The target was a peptidase M15B domain-containing protein from a Trueperaceae bacterium.

Target sequence: MDREVGDLAPIFRVPFLAWLATAETAVPHVEFRITETRRTLARQQWLYAQGREEPHRDAPQVTWTLDSRHRWGLAADLAMIRRATGQPIWEVSSWQWLYRTVPLEPFGLKHLGPLEWLHVEYLFADQAIASAASLQLVHS

Starting minibinder: MTKKEVIEKAAEEAKKFSPEDFKAFTKYFRKAVKAIREGDEDADLDAQVKANQAMKDDRAFSELIKLIAAYRRLN

Every structure and outcome here was computed rather than measured, with each effect judged from a prediction of the interface.

## Round 1: D42N+L45M

Judged against the starting design, D42N+L45M conferred improved predicted binding. Both positions lay on the binder's third helix. Asparagine 42 traded a salt bridge with the target's R82 for a hydrogen bond. Methionine 45 kept leucine's packing against target H29, V30 and W97 and also reached I89, as a longer, flexible hydrophobic chain can.

Elsewhere on the binder, R72 gained a hydrogen bond to H29, while E41 stopped packing on H29 and Q48 on P28. The reach to I89 was a plausible source of the gain, though neither change was tested alone. This design became the incumbent.

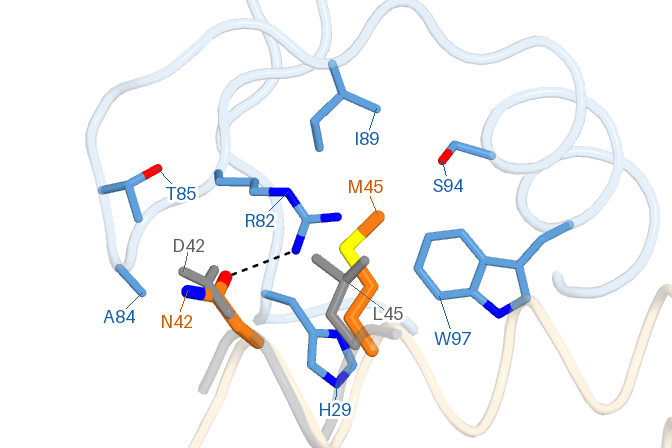
L45M and D42N, with old side chains in gray, new ones in orange and target residues, including H29, R82, I89 and W97, in blue. Here and below, any dashes link polar atoms that lie close in one sampled model; some don't hold up in repeat predictions, and the text doesn't count them.

## Round 2: N42D+A54E

For N42D+A54E, predicted binding was about steady. Aspartate restored the salt bridge to target R82, while binder position 54 made no lasting contact as either residue. Apparently R82 was served about equally by a charged or a neutral partner. The incumbent stayed.

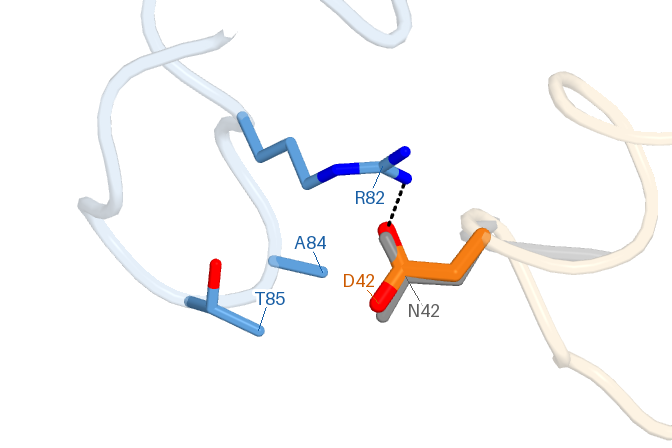
N42D beside target R82, A84 and T85.

## Round 3: N42D+N52S+Q53E

Due to N42D+N52S+Q53E, the modelled interaction was undermined. The binder's N52 had packed against target W97 and R100 and hydrogen-bonded to R100, including through backbone. Now the binder sat differently: S52 lay against target P10 and I11, D42 left R82 and grazed Q127, and position 53 lost its hold on S93. Serine may have been too short to replace asparagine, but the companion changes clouded that reading. The incumbent held.

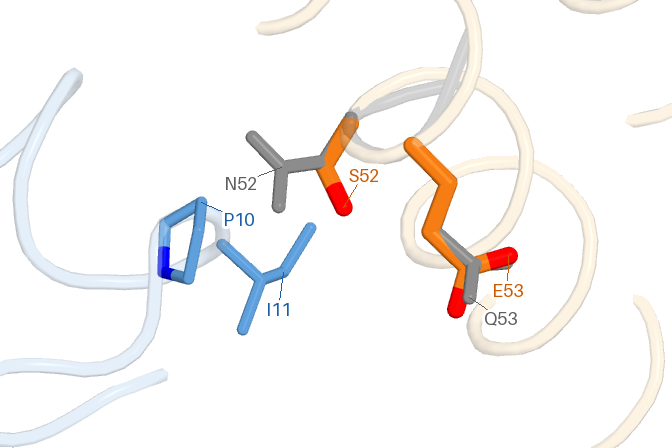
N52S and Q53E with target P10 and I11.

## Round 4: Q48W+D58T

Against the incumbent, Q48W+D58T conferred greatly diminished predicted binding. The binder's Q48 had hydrogen-bonded to target H29 and rested on W97, and D58, on the fourth helix, had formed a salt bridge with R100. The variant could not be placed with confidence and was dropped. Either tryptophan's bulk or the missing negative charge could have been responsible.

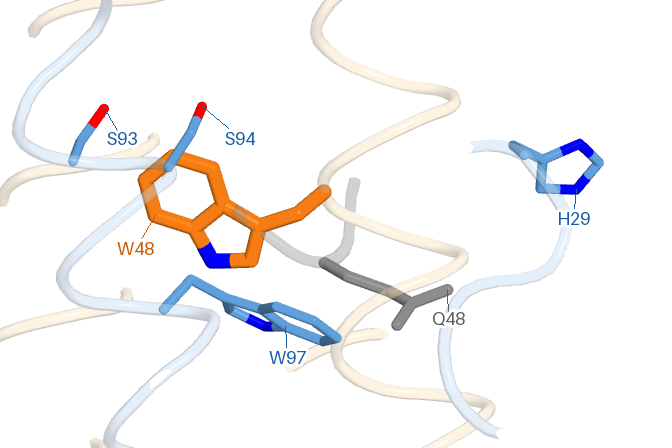
Q48W near target H29, S93, S94 and W97.

## Round 5: M45Y+Q48I

For M45Y+Q48I, predicted binding was much lower, and no reliable complex emerged. A rigid tyrosine ring may not have fitted where methionine had nestled among target H29, V30, I89 and W97. Isoleucine, meanwhile, could not supply glutamine's hydrogen bond to H29. Neither change was kept.

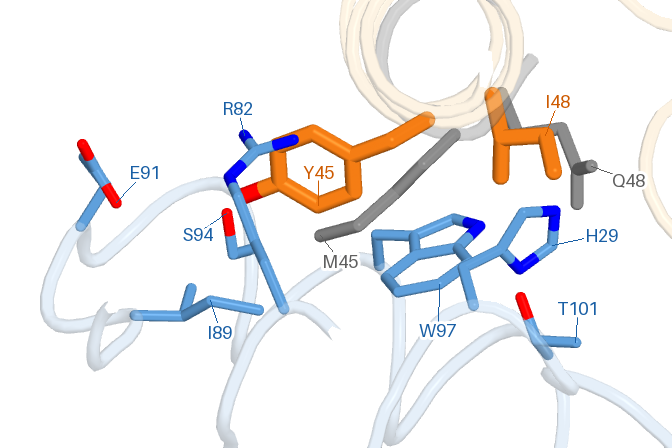
M45Y and Q48I among target residues including H29, I89 and W97.

## Round 6: Q53M+F61M

With Q53M+F61M, the modelled interaction was severely undermined, leaving the binder's position uncertain. Its Q53 had packed on target S93, and F61, on the fourth helix, against R100. An aromatic ring offers arginine a broad, flat surface that methionine lacks, which might explain the loss, as might removing a polar group beside S93. The incumbent remained.

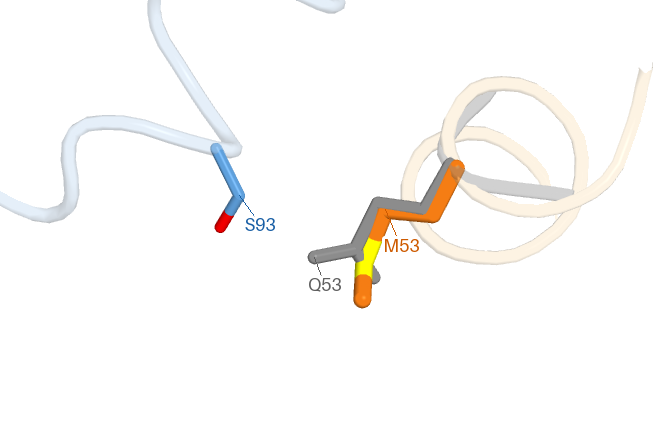
Q53M next to target S93.

## Round 7: E41Q+N42D+Q53E

Judged against the incumbent, E41Q+N42D+Q53E conferred improved predicted binding. Binder position 41 still only brushed target H29, R83 and A84, and now P28 too. D42 regained the salt bridge with R82, and E53 packed on S93 as glutamine had.

These contacts did not clearly explain the gain, since the same salt bridge had brought no evident benefit in round 2. But N42D and Q53E were tolerated here, which pointed to N52S as the likely trouble in round 3. This became the new incumbent, with M45 carried along.

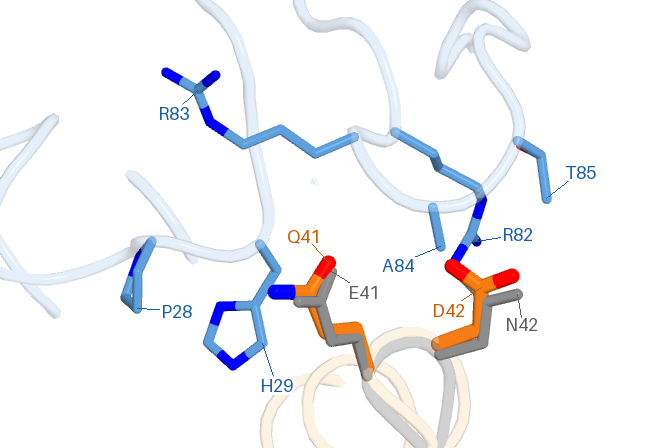
N42D and E41Q near target P28, H29, R82, R83 and A84.

## Round 8: T26L+N52S+R73K

For T26L+N52S+R73K, predicted binding was far lower, with no dependable placement. The binder's T26 and R73 had made no lasting target contact, so suspicion fell on shortening N52, the partner of target W97 and R100. Effects on the binder's own fold could not be excluded. The variant was set aside.

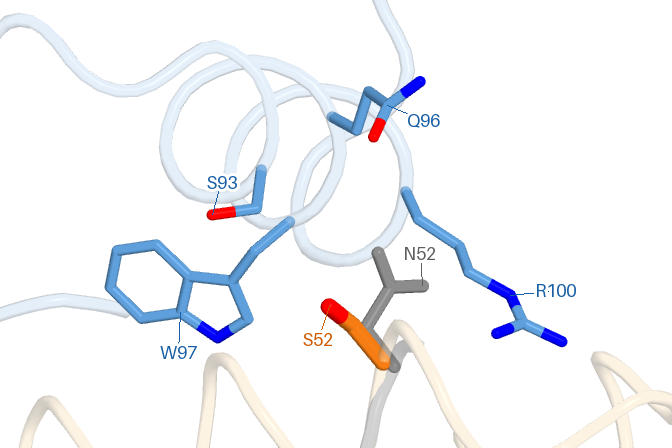
N52S beside target S93, Q96, W97 and R100.

## Round 9: Q41D+N52S

Due to Q41D+N52S, the modelled interaction was badly undermined. The binder shifted, with D41 against target F124 and S52 against P10 and I11, as in round 3. Seeing serine 52 there twice suggested that asparagine helped hold the binder at W97 and R100. The incumbent stood.

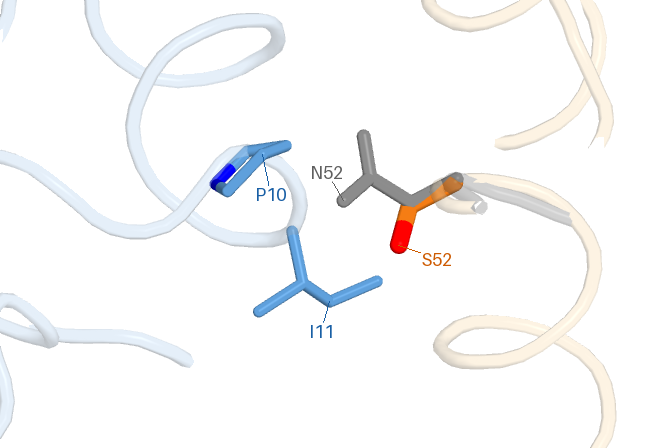
N52S with target P10 and I11.

## Round 10: M55E+R72W

Compared with the incumbent, M55E+R72W conferred sharply diminished predicted binding and no trustworthy arrangement. M55, in a binder loop, had made a backbone hydrogen bond with target R100, which need not depend on its side chain. R72, on the fourth helix, had packed on P28 and hydrogen-bonded to H29, a reach that rigid tryptophan probably could not match. Both changes were discarded.

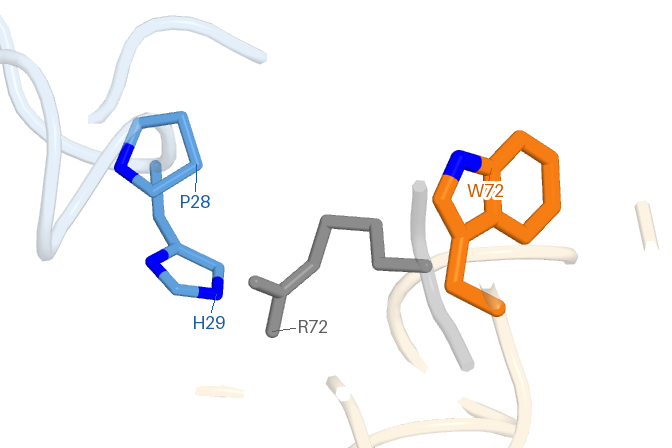
R72W near target P28 and H29.

## Round 11: Q41R+D44N

For Q41R+D44N, predicted binding was much lower, and the binder found no convincing position. Its D44 had packed against and hydrogen-bonded to target H29, and neutral asparagine is a weaker acceptor. Arginine 41 also put positive charge near target R83. Either could plausibly have hurt, and the incumbent stayed.

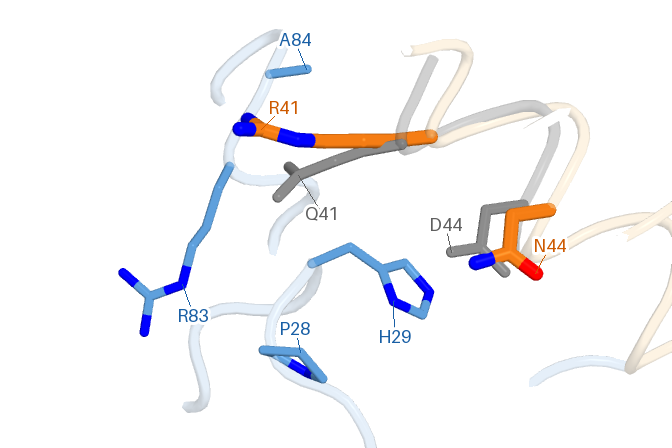
Q41R and D44N beside target P28, H29, R83 and A84.

## Round 12: D57L+F61I

With D57L+F61I, the modelled interaction was heavily undermined, and no confident complex formed. The binder's loop residue D57 had only grazed target R100, whereas F61 had packed against it. Losing both a nearby negative charge and the aromatic face probably left that arginine poorly accommodated. The pair was rejected.

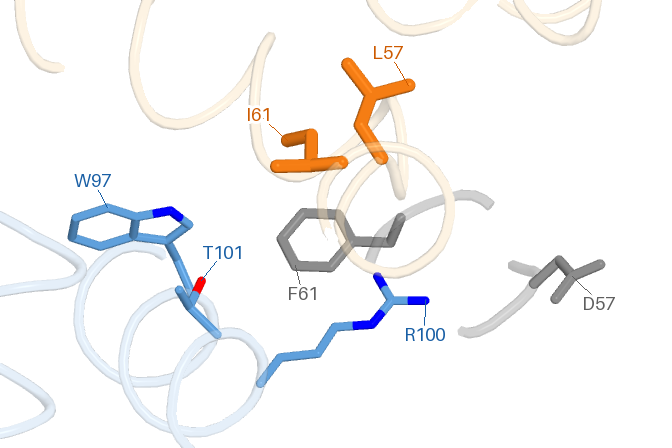
F61I and D57L near target W97, R100 and T101.

## Round 13: D44H+E53N

Against the incumbent, D44H+E53N conferred greatly diminished predicted binding, without a reliable pose. Histidine replaced the small acid that had bonded to target H29, and asparagine shortened the side chain that had reached S93. Together with round 11, this hinted that H29 preferred an acidic partner at binder position 44. The incumbent held.

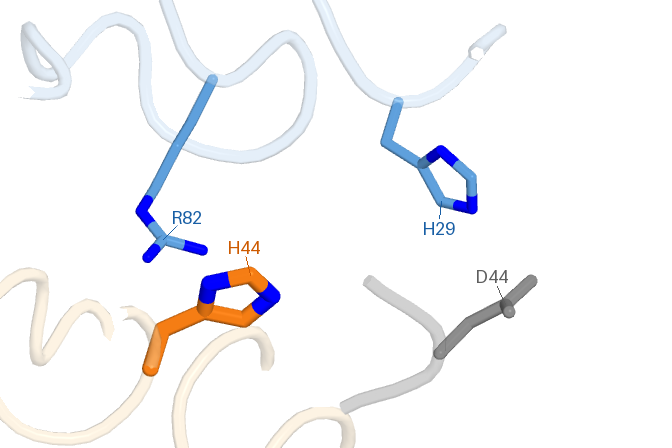
D44H with target H29 and R82.

## Round 14: Q48F+N52W

For Q48F+N52W, predicted binding was far lower, and the placement was uncertain. These binder positions lay a helical turn apart, both against target W97. Large rings there probably crowded the surface while giving up the amide hydrogen bonds to H29 and R100. Neither was retained.

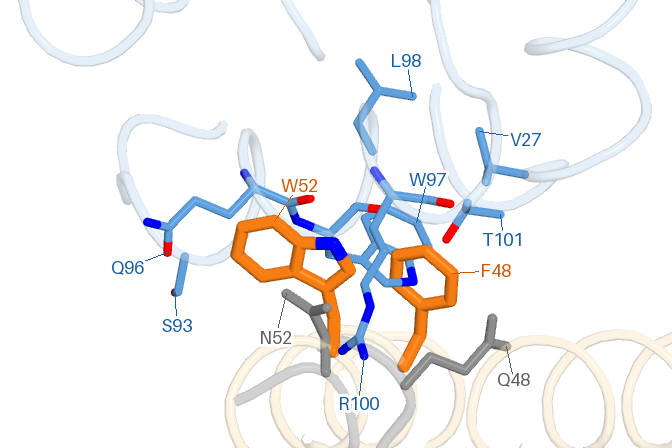
N52W and Q48F among target residues including S93, W97 and R100.

## Round 15: K4E+R30N+N52S

Due to K4E+R30N+N52S, the modelled interaction was severely undermined, with no credible docking. The binder's K4 and R30, on its first and second helices, had no stable target contacts. Loss of N52's hold on target W97 and R100 was again the simplest explanation. The incumbent remained.

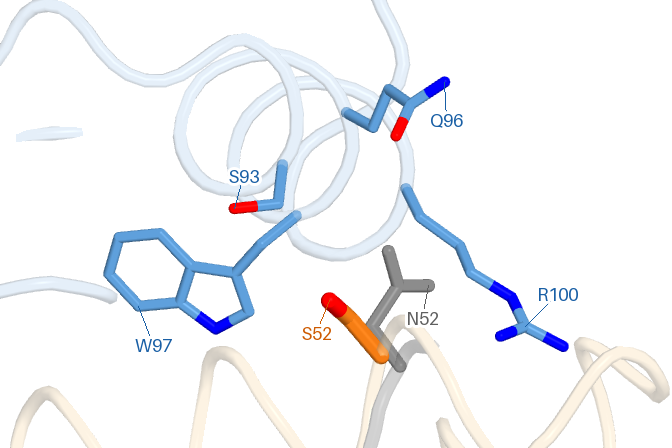
N52S near target S93, Q96, W97 and R100.

## Round 16: N52V+D57Y

Judged against the incumbent, N52V+D57Y conferred much diminished predicted binding and no confident placement. Valine was close to asparagine in size but had no side-chain group to hydrogen-bond with target R100, and tyrosine removed an acid beside that same arginine. Either might have contributed, and the variant was dropped.

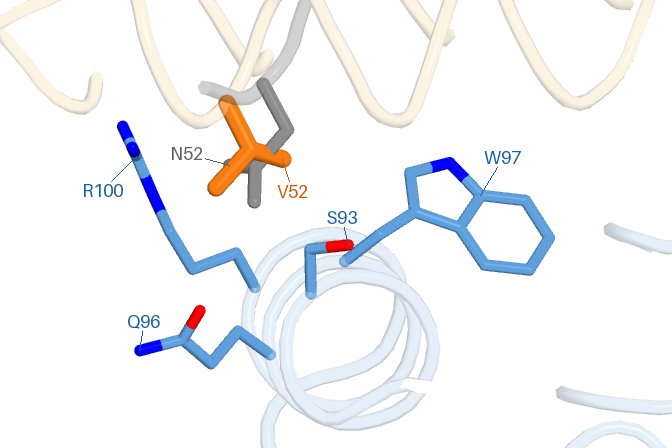
N52V facing target S93, Q96, W97 and R100.

## What the predictions favored

The best design came from round 7. It differed from the start by E41Q+L45M+Q53E, with position 42 back at aspartate, and had a confidently modelled interface and better predicted binding.

Final minibinder: MTKKEVIEKAAEEAKKFSPEDFKAFTKYFRKAVKAIREGDQDADMDAQVKANEAMKDDRAFSELIKLIAAYRRLN

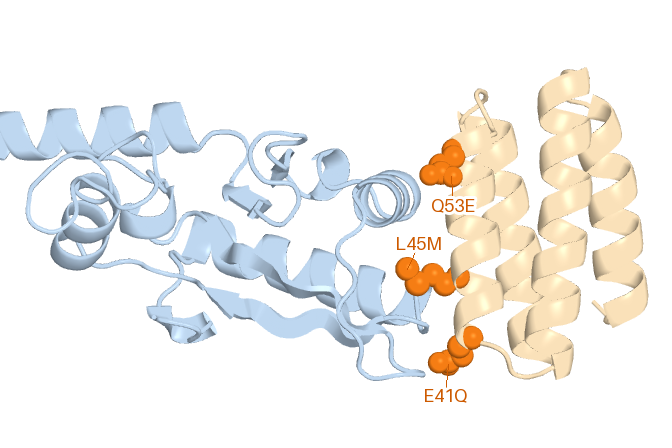
The final complex, with the target pale blue, the binder pale orange and side chains that differ from the start as orange spheres.

The predictions favored a third helix that matched each part of the target in turn. Its hydrophobic center was a flexible M45 against target H29, V30, I89 and W97, with V49 against S93, S94 and W97. Binder D42 and D46 paired with R82, although asparagine also served at 42. Target H29 took hydrogen bonds from an acidic D44, an amide Q48 and, from the fourth helix, a long R72. Glutamine or glutamate suited binder position 53, beside S93.

Target R100 was held by the binder's N52 amide, D58 charge and F61 ring, plus a backbone hydrogen bond with M55. The case for N52 was the most consistent, since every variant that replaced it was predicted to bind worse.

The predictions argued against bulky rings at binder positions 45, 48, 52 and 72, against replacing the acids at 44, 57 and 58, and against losing the ring at 61. Every change came with companions, so these preferences remained inferences. What this target appeared to want was flexible hydrophobic packing beside W97, flanked by well-placed acids and amides for H29, R82 and R100.